The starting design is a 123-residue nanobody (VHH) that rests its CDR2 and CDR3 loops against a helical face of its target, a RelE/ParE family toxin from a type II toxin-antitoxin system of Micrococcales.

Target sequence: MTSEHAEHPEAGAELFAAAERLEEAQPGLGHALFAAVREAISAIERYPDAWPPLTGWEREPVVRAKGTTRFPFRVIYVVNEGVPVILAYAHERQRPGYWRRRYDGILGR

Starting nanobody: QVKLEESGGGSVQAGGSLRLSCAASGHISSTYTMGWFRQVPGKEREGVARIYTGYGLAWYADSVRDRFTISQDNAKNTVYLQMNSLKLEDTAIYYCTLAPGVTSSKITPNDVWGQGTQVTVSS

This is the structural model for those sequences.
């Protein structure tokens, strides 16, 4: 029995870049970011509909966000055919909706 | 020390699939990143995909996104690269790598390298 999710490749790339920058600033911080992200992903896998919809995003399927502990990142995702699909690991200073093309790509637009 | 045993390479027609495997053995005592780099002769090697073990978080190069998937079997210290929708441009020697700590496309001095596996995609 395994929980599952999918992830847009651009999301993984930005997460690793963020973790590498944190690790350069202070050893151990990149690992800590990965731990916080894993925890958020596990929560999403367990309760995919429990986390708040993004304000101002009025399209179906609804885009939701789950905050990470300790770090100013949110896991941005959509539930597609019953499976959570991660669109972004958005730093709070990122422009809202910068991941929009990833959303469109997941839905076959 | 740490040794990497690779398998799964070969020849395939464009549009086909291959699965690479890499098993790590030896004294592995800390969290690490495993994955693949590839090299076309005469060109610089490039990162393909890597996974941070323990958390299963993965990085992919732009050129392989949506086509390749990296995964791990924690019980066997083994990572897999599923390569779908292969293109002529994917022809290369694929090297399994293990790096201590957090890394993606960067090569570090402490990286462990496998012997390499030829992947050939033909039209």

Residues are numbered sequentially along each chain, without an antibody numbering scheme. None of these nanobodies has been made or assayed; all structures and binding effects are computed.

In CDR2, Tyr52, Tyr55 and Leu57 gather around the toxin's Phe34, with both tyrosines hydrogen-bonding to its His31, while Trp59 lies against its Ala13 and Phe16. In CDR3, Val102 packs against the toxin's Ala19, Gly30 and Phe34, Ser104 hydrogen-bonds to its Glu20, and Lys106 forms a salt bridge with its Glu24. Framework Arg65 reaches the toxin's Pro9 and Glu10. Each candidate below carries mutations in the parent, the best nanobody so far.

Once Ala58Leu and Ser104Trp are made, the first candidate is predicted to grip the toxin far more loosely than the parent does. Ala58 only grazes the target, but Ser104 lies against the toxin's Phe16 and bonds to its Glu20. Tryptophan removes the hydroxyl and may crowd this spot, although the candidate has no reliable pose in which to check.

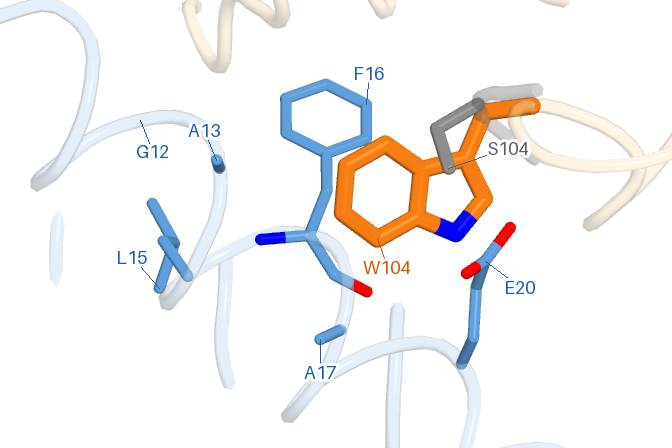
Ser104Trp overlaid on the parent's pose near Phe16 and Glu20, with the old side chain gray, the new one orange and target residues blue. These views use one predicted model apiece and draw its polar contacts as dashes; some don't hold up in repeat predictions, and the text doesn't count them.

For Tyr55Val, Ala58Val and Ser104Tyr, the binding outlook is strongly negative, as modelled. Tyr55 spans the toxin's His31, Phe34, Ala35 and Arg38, a stretch that valine is probably too short to cover. Ser104 again gives way to a bulky ring, and no convincing complex emerges.

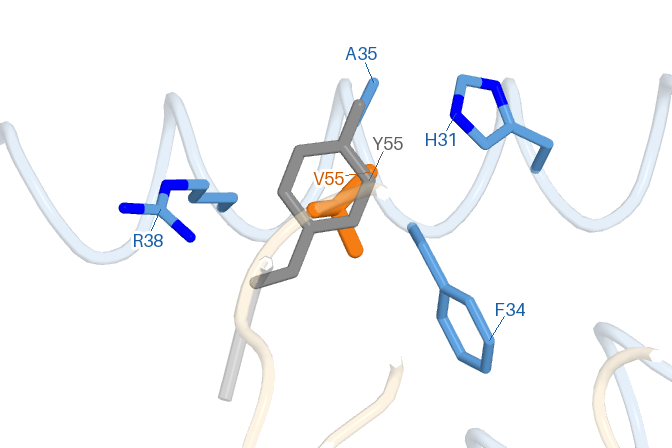
Tyr55Val beside the toxin's His31, Phe34, Ala35 and Arg38.

Following Tyr52Asp and Tyr55Phe, the nanobody is expected to bind more weakly. Both parental tyrosines hydrogen-bond to the toxin's His31. Phenylalanine cannot do so, and aspartate may fall short while also giving up the ring that packs on the toxin's Phe16 and Phe34. The new placement is uncertain.

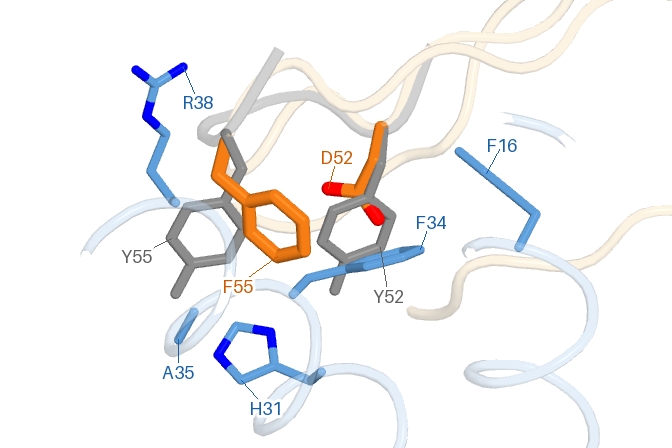
Tyr52Asp and Tyr55Phe overlaid on the parent's pose near the toxin's Phe16, His31 and Phe34.

With Tyr52Glu and Leu57Val, the predicted grip becomes far tighter. Glu52 keeps the hydrogen bond to the toxin's His31 and the packing on its Phe34, though it leaves Phe16. Glutamate reaches farther than aspartate, which may let its carboxylate meet the histidine. Val57 keeps the toxin's Phe34 but loses Leu15. Elsewhere, Thr31 of CDR1 gains contact with the toxin's His31, and Arg65 leaves its Pro9. These contacts do not fully explain so large a gain, and neither mutation can be credited alone. This candidate becomes the parent.

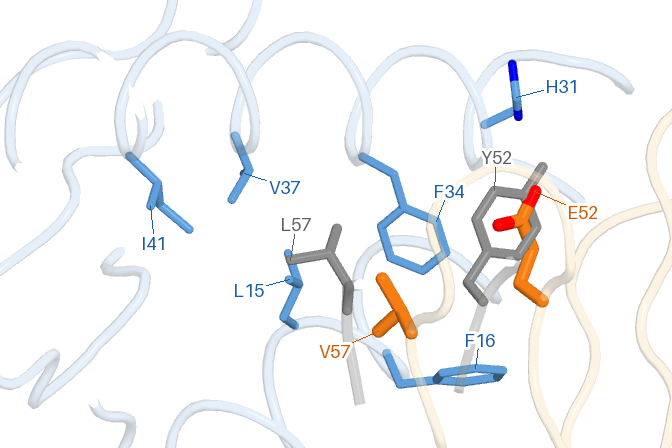
Tyr52Glu and Leu57Val among the toxin's Leu15, Phe16, His31 and Phe34.

Glu52Tyr with Ser104Gly has a sharply negative predicted outlook. The first mutation restores the original tyrosine in place of the carboxylate at the toxin's His31, and the second removes the hydroxyl beside its Glu20. With no dependable pose, the loss could come from either loop.

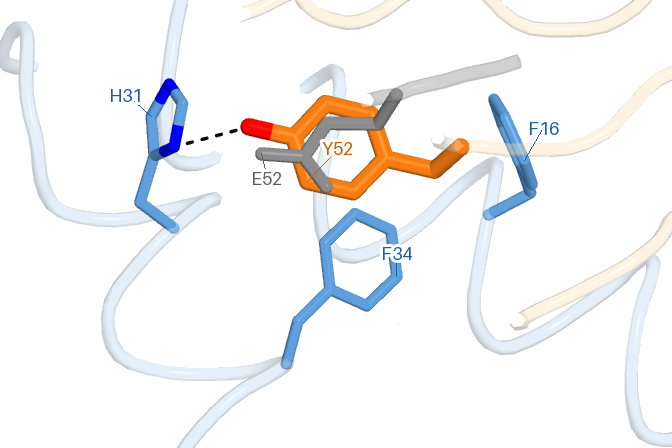
Glu52Tyr near the toxin's Phe16, His31 and Phe34.

Following Glu52Val, Trp59Leu and Thr103Lys, computed binding is much weaker. Valine cannot hydrogen-bond to the toxin's His31, and leucine offers its Phe16 less surface than tryptophan does. Lysine might seem a natural partner for the toxin's Glu20, but it replaces a threonine already bonded there in this parent. The candidate finds no clear seat.

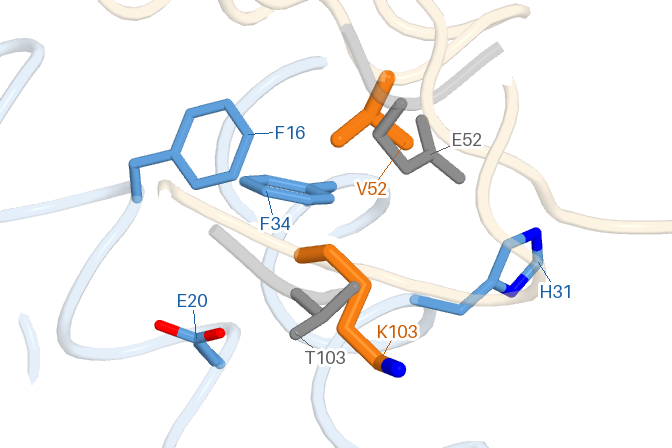
Glu52Val and Thr103Lys with the toxin's Phe16, Glu20, His31 and Phe34.

Once Glu52Tyr, Tyr55Phe and Val57Tyr are introduced, the nanobody is predicted to hold on far more loosely. All three parental residues touch the toxin's Phe34, and the mutations put an aromatic ring at each position. The rings may compete for room, and the carboxylate at the toxin's His31 is gone, but the pose is unresolved.

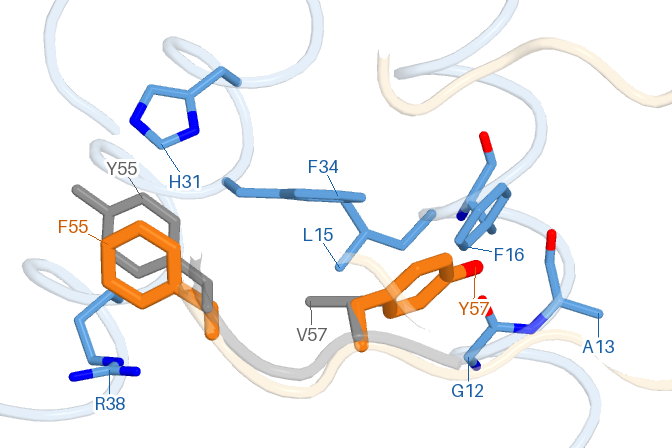
Tyr55Phe and Val57Tyr overlaid on the parent's pose near the toxin's Leu15, Phe16, Phe34 and Arg38.

The computed outlook for Val57Arg and Ser104Gly is very unfavorable. Arginine brings a charge to where valine packs on the toxin's Phe34, while glycine offers its Glu20 no side-chain bond and may loosen CDR3. No trustworthy arrangement results.

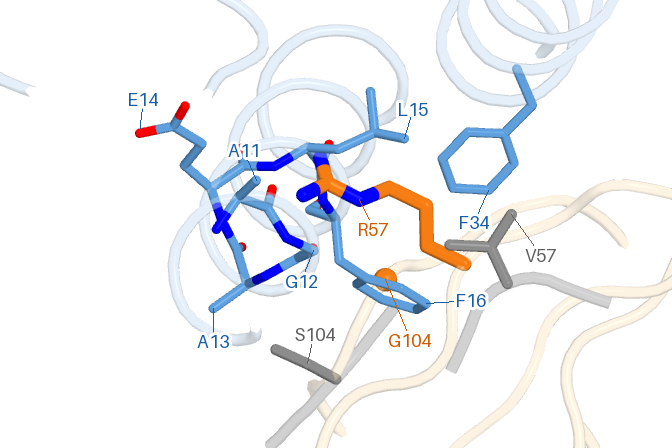
Val57Arg and Ser104Gly overlaid on the parent's pose near the toxin's Leu15, Phe16 and Phe34.

After Thr31Ser, Ala58Ser and Gly101Ala, the nanobody is expected to bind much more weakly, with no settled pose. Thr31 packs on the toxin's His31, whereas Ala58 and Gly101 merely brush its Phe16 and Glu23, respectively. Such modest contacts do not explain the drop; perhaps CDR3 needs the backbone freedom of glycine.

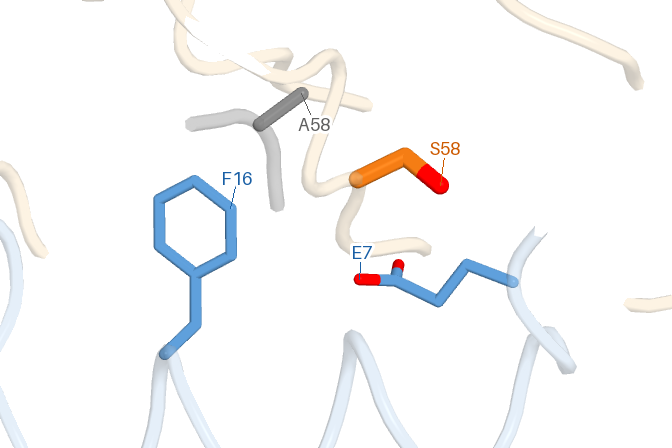
Ala58Ser near the toxin's Glu7 and Phe16.

With Val57Tyr and Val102Arg in place, the modelled grip is far looser. Val57 touches the toxin's Phe34, and Val102 nestles among its Phe16, Ala19, Glu23, Gly30 and Phe34. Despite the nearby glutamate, this mostly nonpolar hollow probably suits a long, charged side chain poorly. Neither new residue can be placed with confidence.

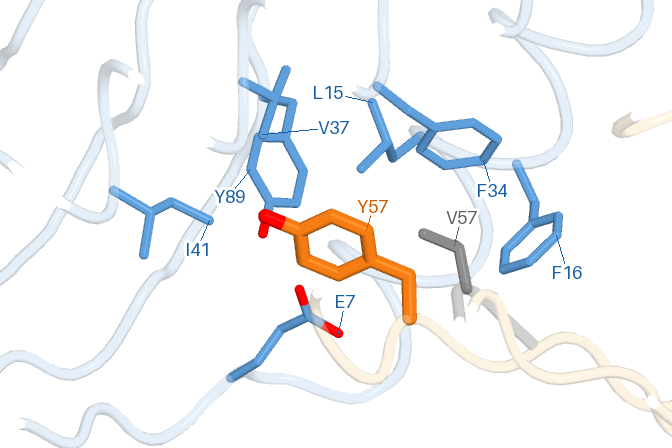
Val57Tyr near the toxin's Leu15, Phe34, Val37 and Ile41.

For Glu52Asn, Tyr55Arg and Ser105Glu, the predicted outlook is strongly negative. Asparagine shortens and neutralizes the partner of the toxin's His31, arginine brings positive charge toward its Arg38, and glutamate replaces a serine that skims its Glu20. Lacking a credible pose, these remain only possible causes.

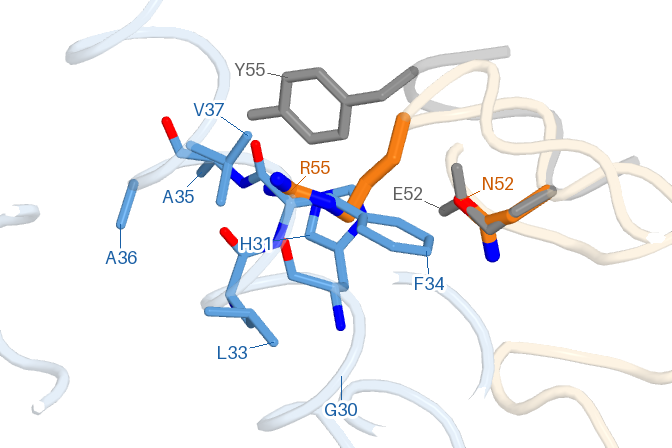
Glu52Asn and Tyr55Arg overlaid on the parent's pose near the toxin's His31, Phe34 and Ala35.

Following Gly54Tyr, Gly101Asp and Val102Ile, predicted binding is much weaker. Here the new contacts can be read. Position 54 trades a glancing touch on the toxin's His31 for one on its Arg38. Asp101 hydrogen-bonds to that histidine but presses against the toxin's Glu23, a like charge. Ile102 stays in the hollow, gaining the toxin's Glu20 and His31 and losing Glu23.

Meanwhile, Glu52 and Thr103 lose their hydrogen bonds to the toxin's His31 and Glu20, although Val57 and Arg65 pick up its Leu15 and Pro9. Repulsion and lost bonds plausibly outweigh the added packing.

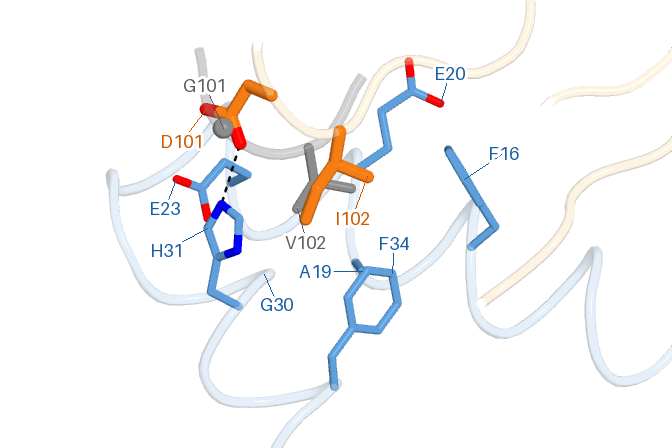
Gly101Asp and Val102Ile among the toxin's Glu20, Glu23, His31 and Phe34.

Once Tyr55Asn and Gly101Pro are made, the candidate is expected to grip far more loosely than the parent. Asparagine is small and polar for the toxin surface from His31 to Arg38 that tyrosine covers, and proline may distort CDR3 beside the toxin's Glu23. The docking is too uncertain to separate these effects.

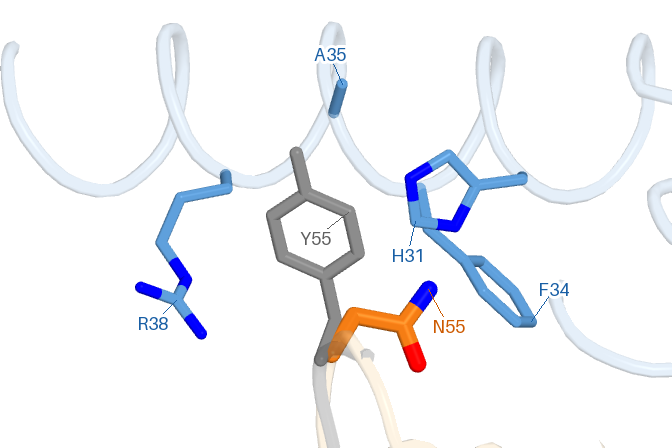
Tyr55Asn overlaid on the parent's pose beside the toxin's His31, Phe34, Ala35 and Arg38.

Tyr55Met, Val57Phe and Ser105Asp together have a positive predicted outlook. Met55 keeps the packing on the toxin's His31, Phe34 and Ala35 and makes a backbone hydrogen bond with its Arg38. Where valine touches only the toxin's Phe34, Phe57 also reaches Leu15, Val37, Arg38 and Ile41. Asp105 gives up serine's light touch on the toxin's Glu20 and has no steady contact, while Val102 now packs on that glutamate.

Filling the largely hydrophobic patch at position 57 is a plausible source of the gain, though no mutation is isolated. The earlier tyrosines there may have suffered from their hydroxyl or from the accompanying mutations. This candidate becomes the parent.

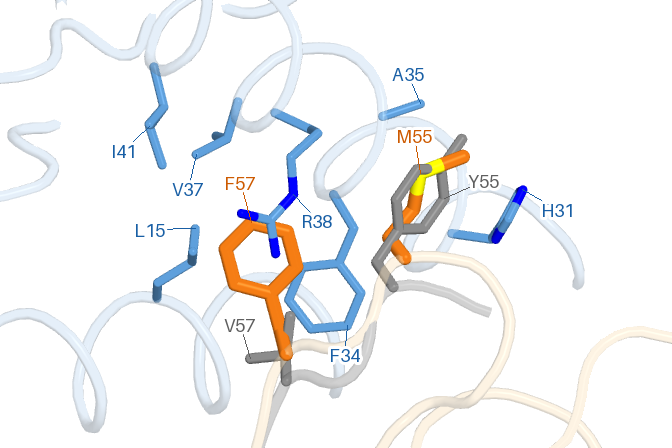
Tyr55Met and Val57Phe against the toxin's Leu15, His31, Phe34, Val37, Arg38 and Ile41.

Following Phe57Arg and Val102Trp, the nanobody is computed to bind much more weakly, and its position becomes unclear. Arginine puts a charge into the patch around the toxin's Leu15, Val37 and Ile41, close to its Arg38. Tryptophan probably overfills the hollow by the toxin's Ala19 and Gly30.

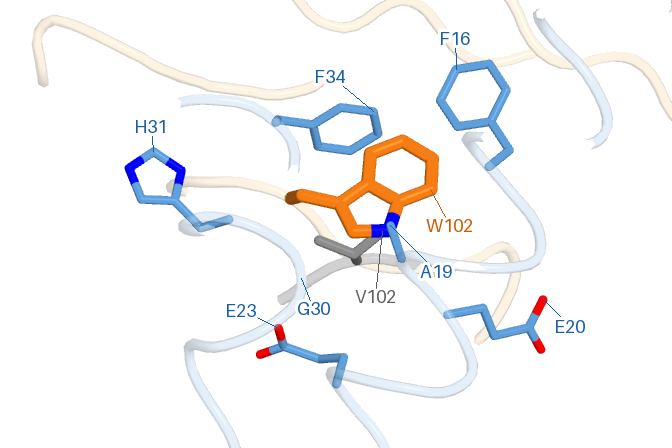
Val102Trp among the toxin's Phe16, Ala19, Gly30 and Phe34.

With Arg50Phe, Val102Arg and Ser104Arg, the predicted hold is far looser. Arg50 has only marginal contact with the toxin's Phe16, but Val102 and Ser104 fit closely against its Phe16 and Glu20. Arginines complement the nearby acids in charge yet are probably too large, and no firm pose appears.

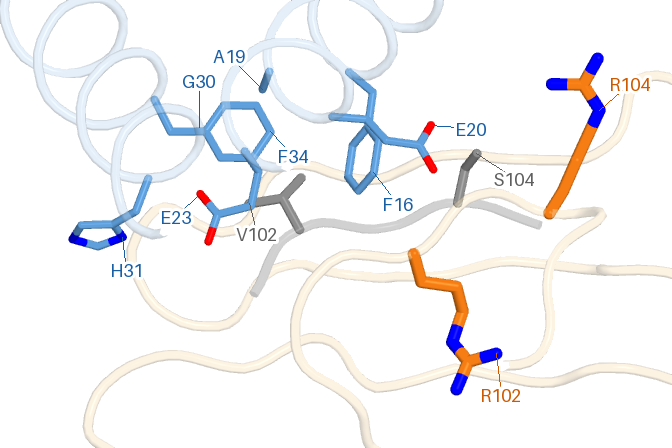
Val102Arg and Ser104Arg overlaid on the parent's pose near the toxin's Phe16, Glu20 and Glu23.

The modelled outlook for Met55Ile, Phe57Arg and Val102Trp is again strongly negative. Isoleucine stays nonpolar beside the toxin's His31 and Ala35, but does not rescue the pair of mutations already seen to disrupt the modelled complex. Its own effect cannot be read.

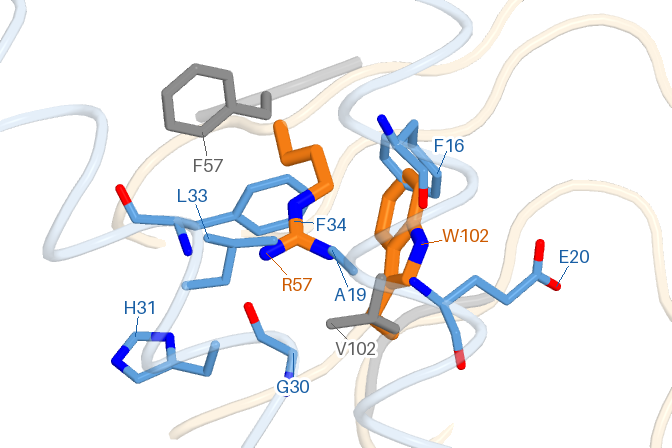
Phe57Arg and Val102Trp overlaid on the parent's pose near the toxin's Phe16, Ala19, Gly30 and Phe34.

After Met55Ile, Phe57Arg and Gly101Phe, expected binding is much weaker, with no well-defined complex. Val102 is kept this time, but the nanobody still loses Phe57's broad packing and Met55's flexible reach along the toxin's helix. A ring in place of Gly101 may also crowd the toxin's Glu23.

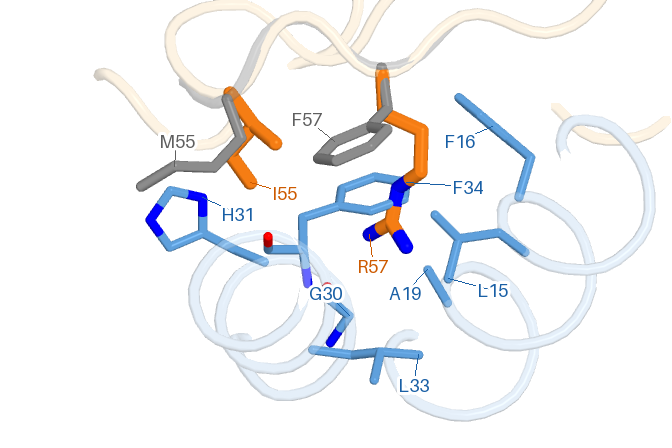
Met55Ile and Phe57Arg overlaid on the parent's pose near the toxin's Leu15, His31 and Phe34.

The best design overall therefore differs from the start by Tyr52Glu, Tyr55Met, Leu57Phe and Ser105Asp. It is predicted to bind far better than the starting nanobody, and its interface is modelled with confidence.

Final nanobody: QVKLEESGGGSVQAGGSLRLSCAASGHISSTYTMGWFRQVPGKEREGVARIETGMGFAWYADSVRDRFTISQDNAKNTVYLQMNSLKLEDTAIYYCTLAPGVTSDKITPNDVWGQGTQVTVSS

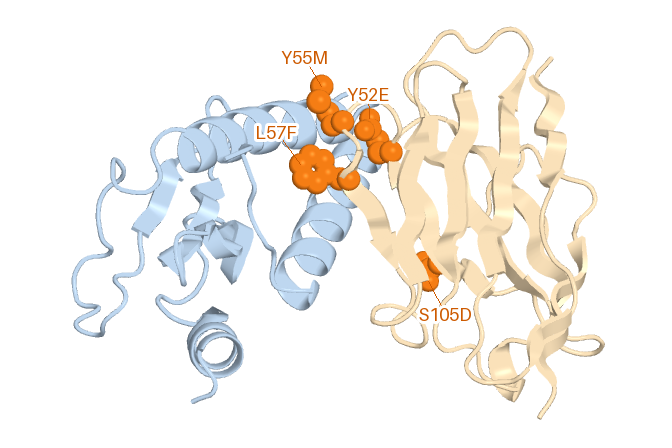
The final complex, with the toxin pale blue, the nanobody pale orange and side chains that differ from the start as orange spheres.

Against this toxin, the predictions favor nonpolar packing around its Phe16 and Phe34, bordered by polar contacts. In CDR2, they favor glutamate at 52 to bond with the toxin's His31, a long, uncharged residue such as methionine at 55, phenylalanine at 57 to reach the toxin's Leu15, Val37 and Ile41, and Trp59 against its Phe16. In CDR3, they favor a compact valine at 102, small hydroxyl-bearing residues at 103 and 104 for the toxin's Glu20, and Lys106 opposite its Glu24. Thr31 and Arg65 add packing on the toxin's His31 and Pro9.

The predictions disfavor arginine at 57, large side chains at 102 or 104, glycine at 104, and replacement of Gly101, including by an acid beside the toxin's Glu23. Because every candidate combines mutations, these preferences are inferences from combinations, and the contribution of each residue alone remains uncertain.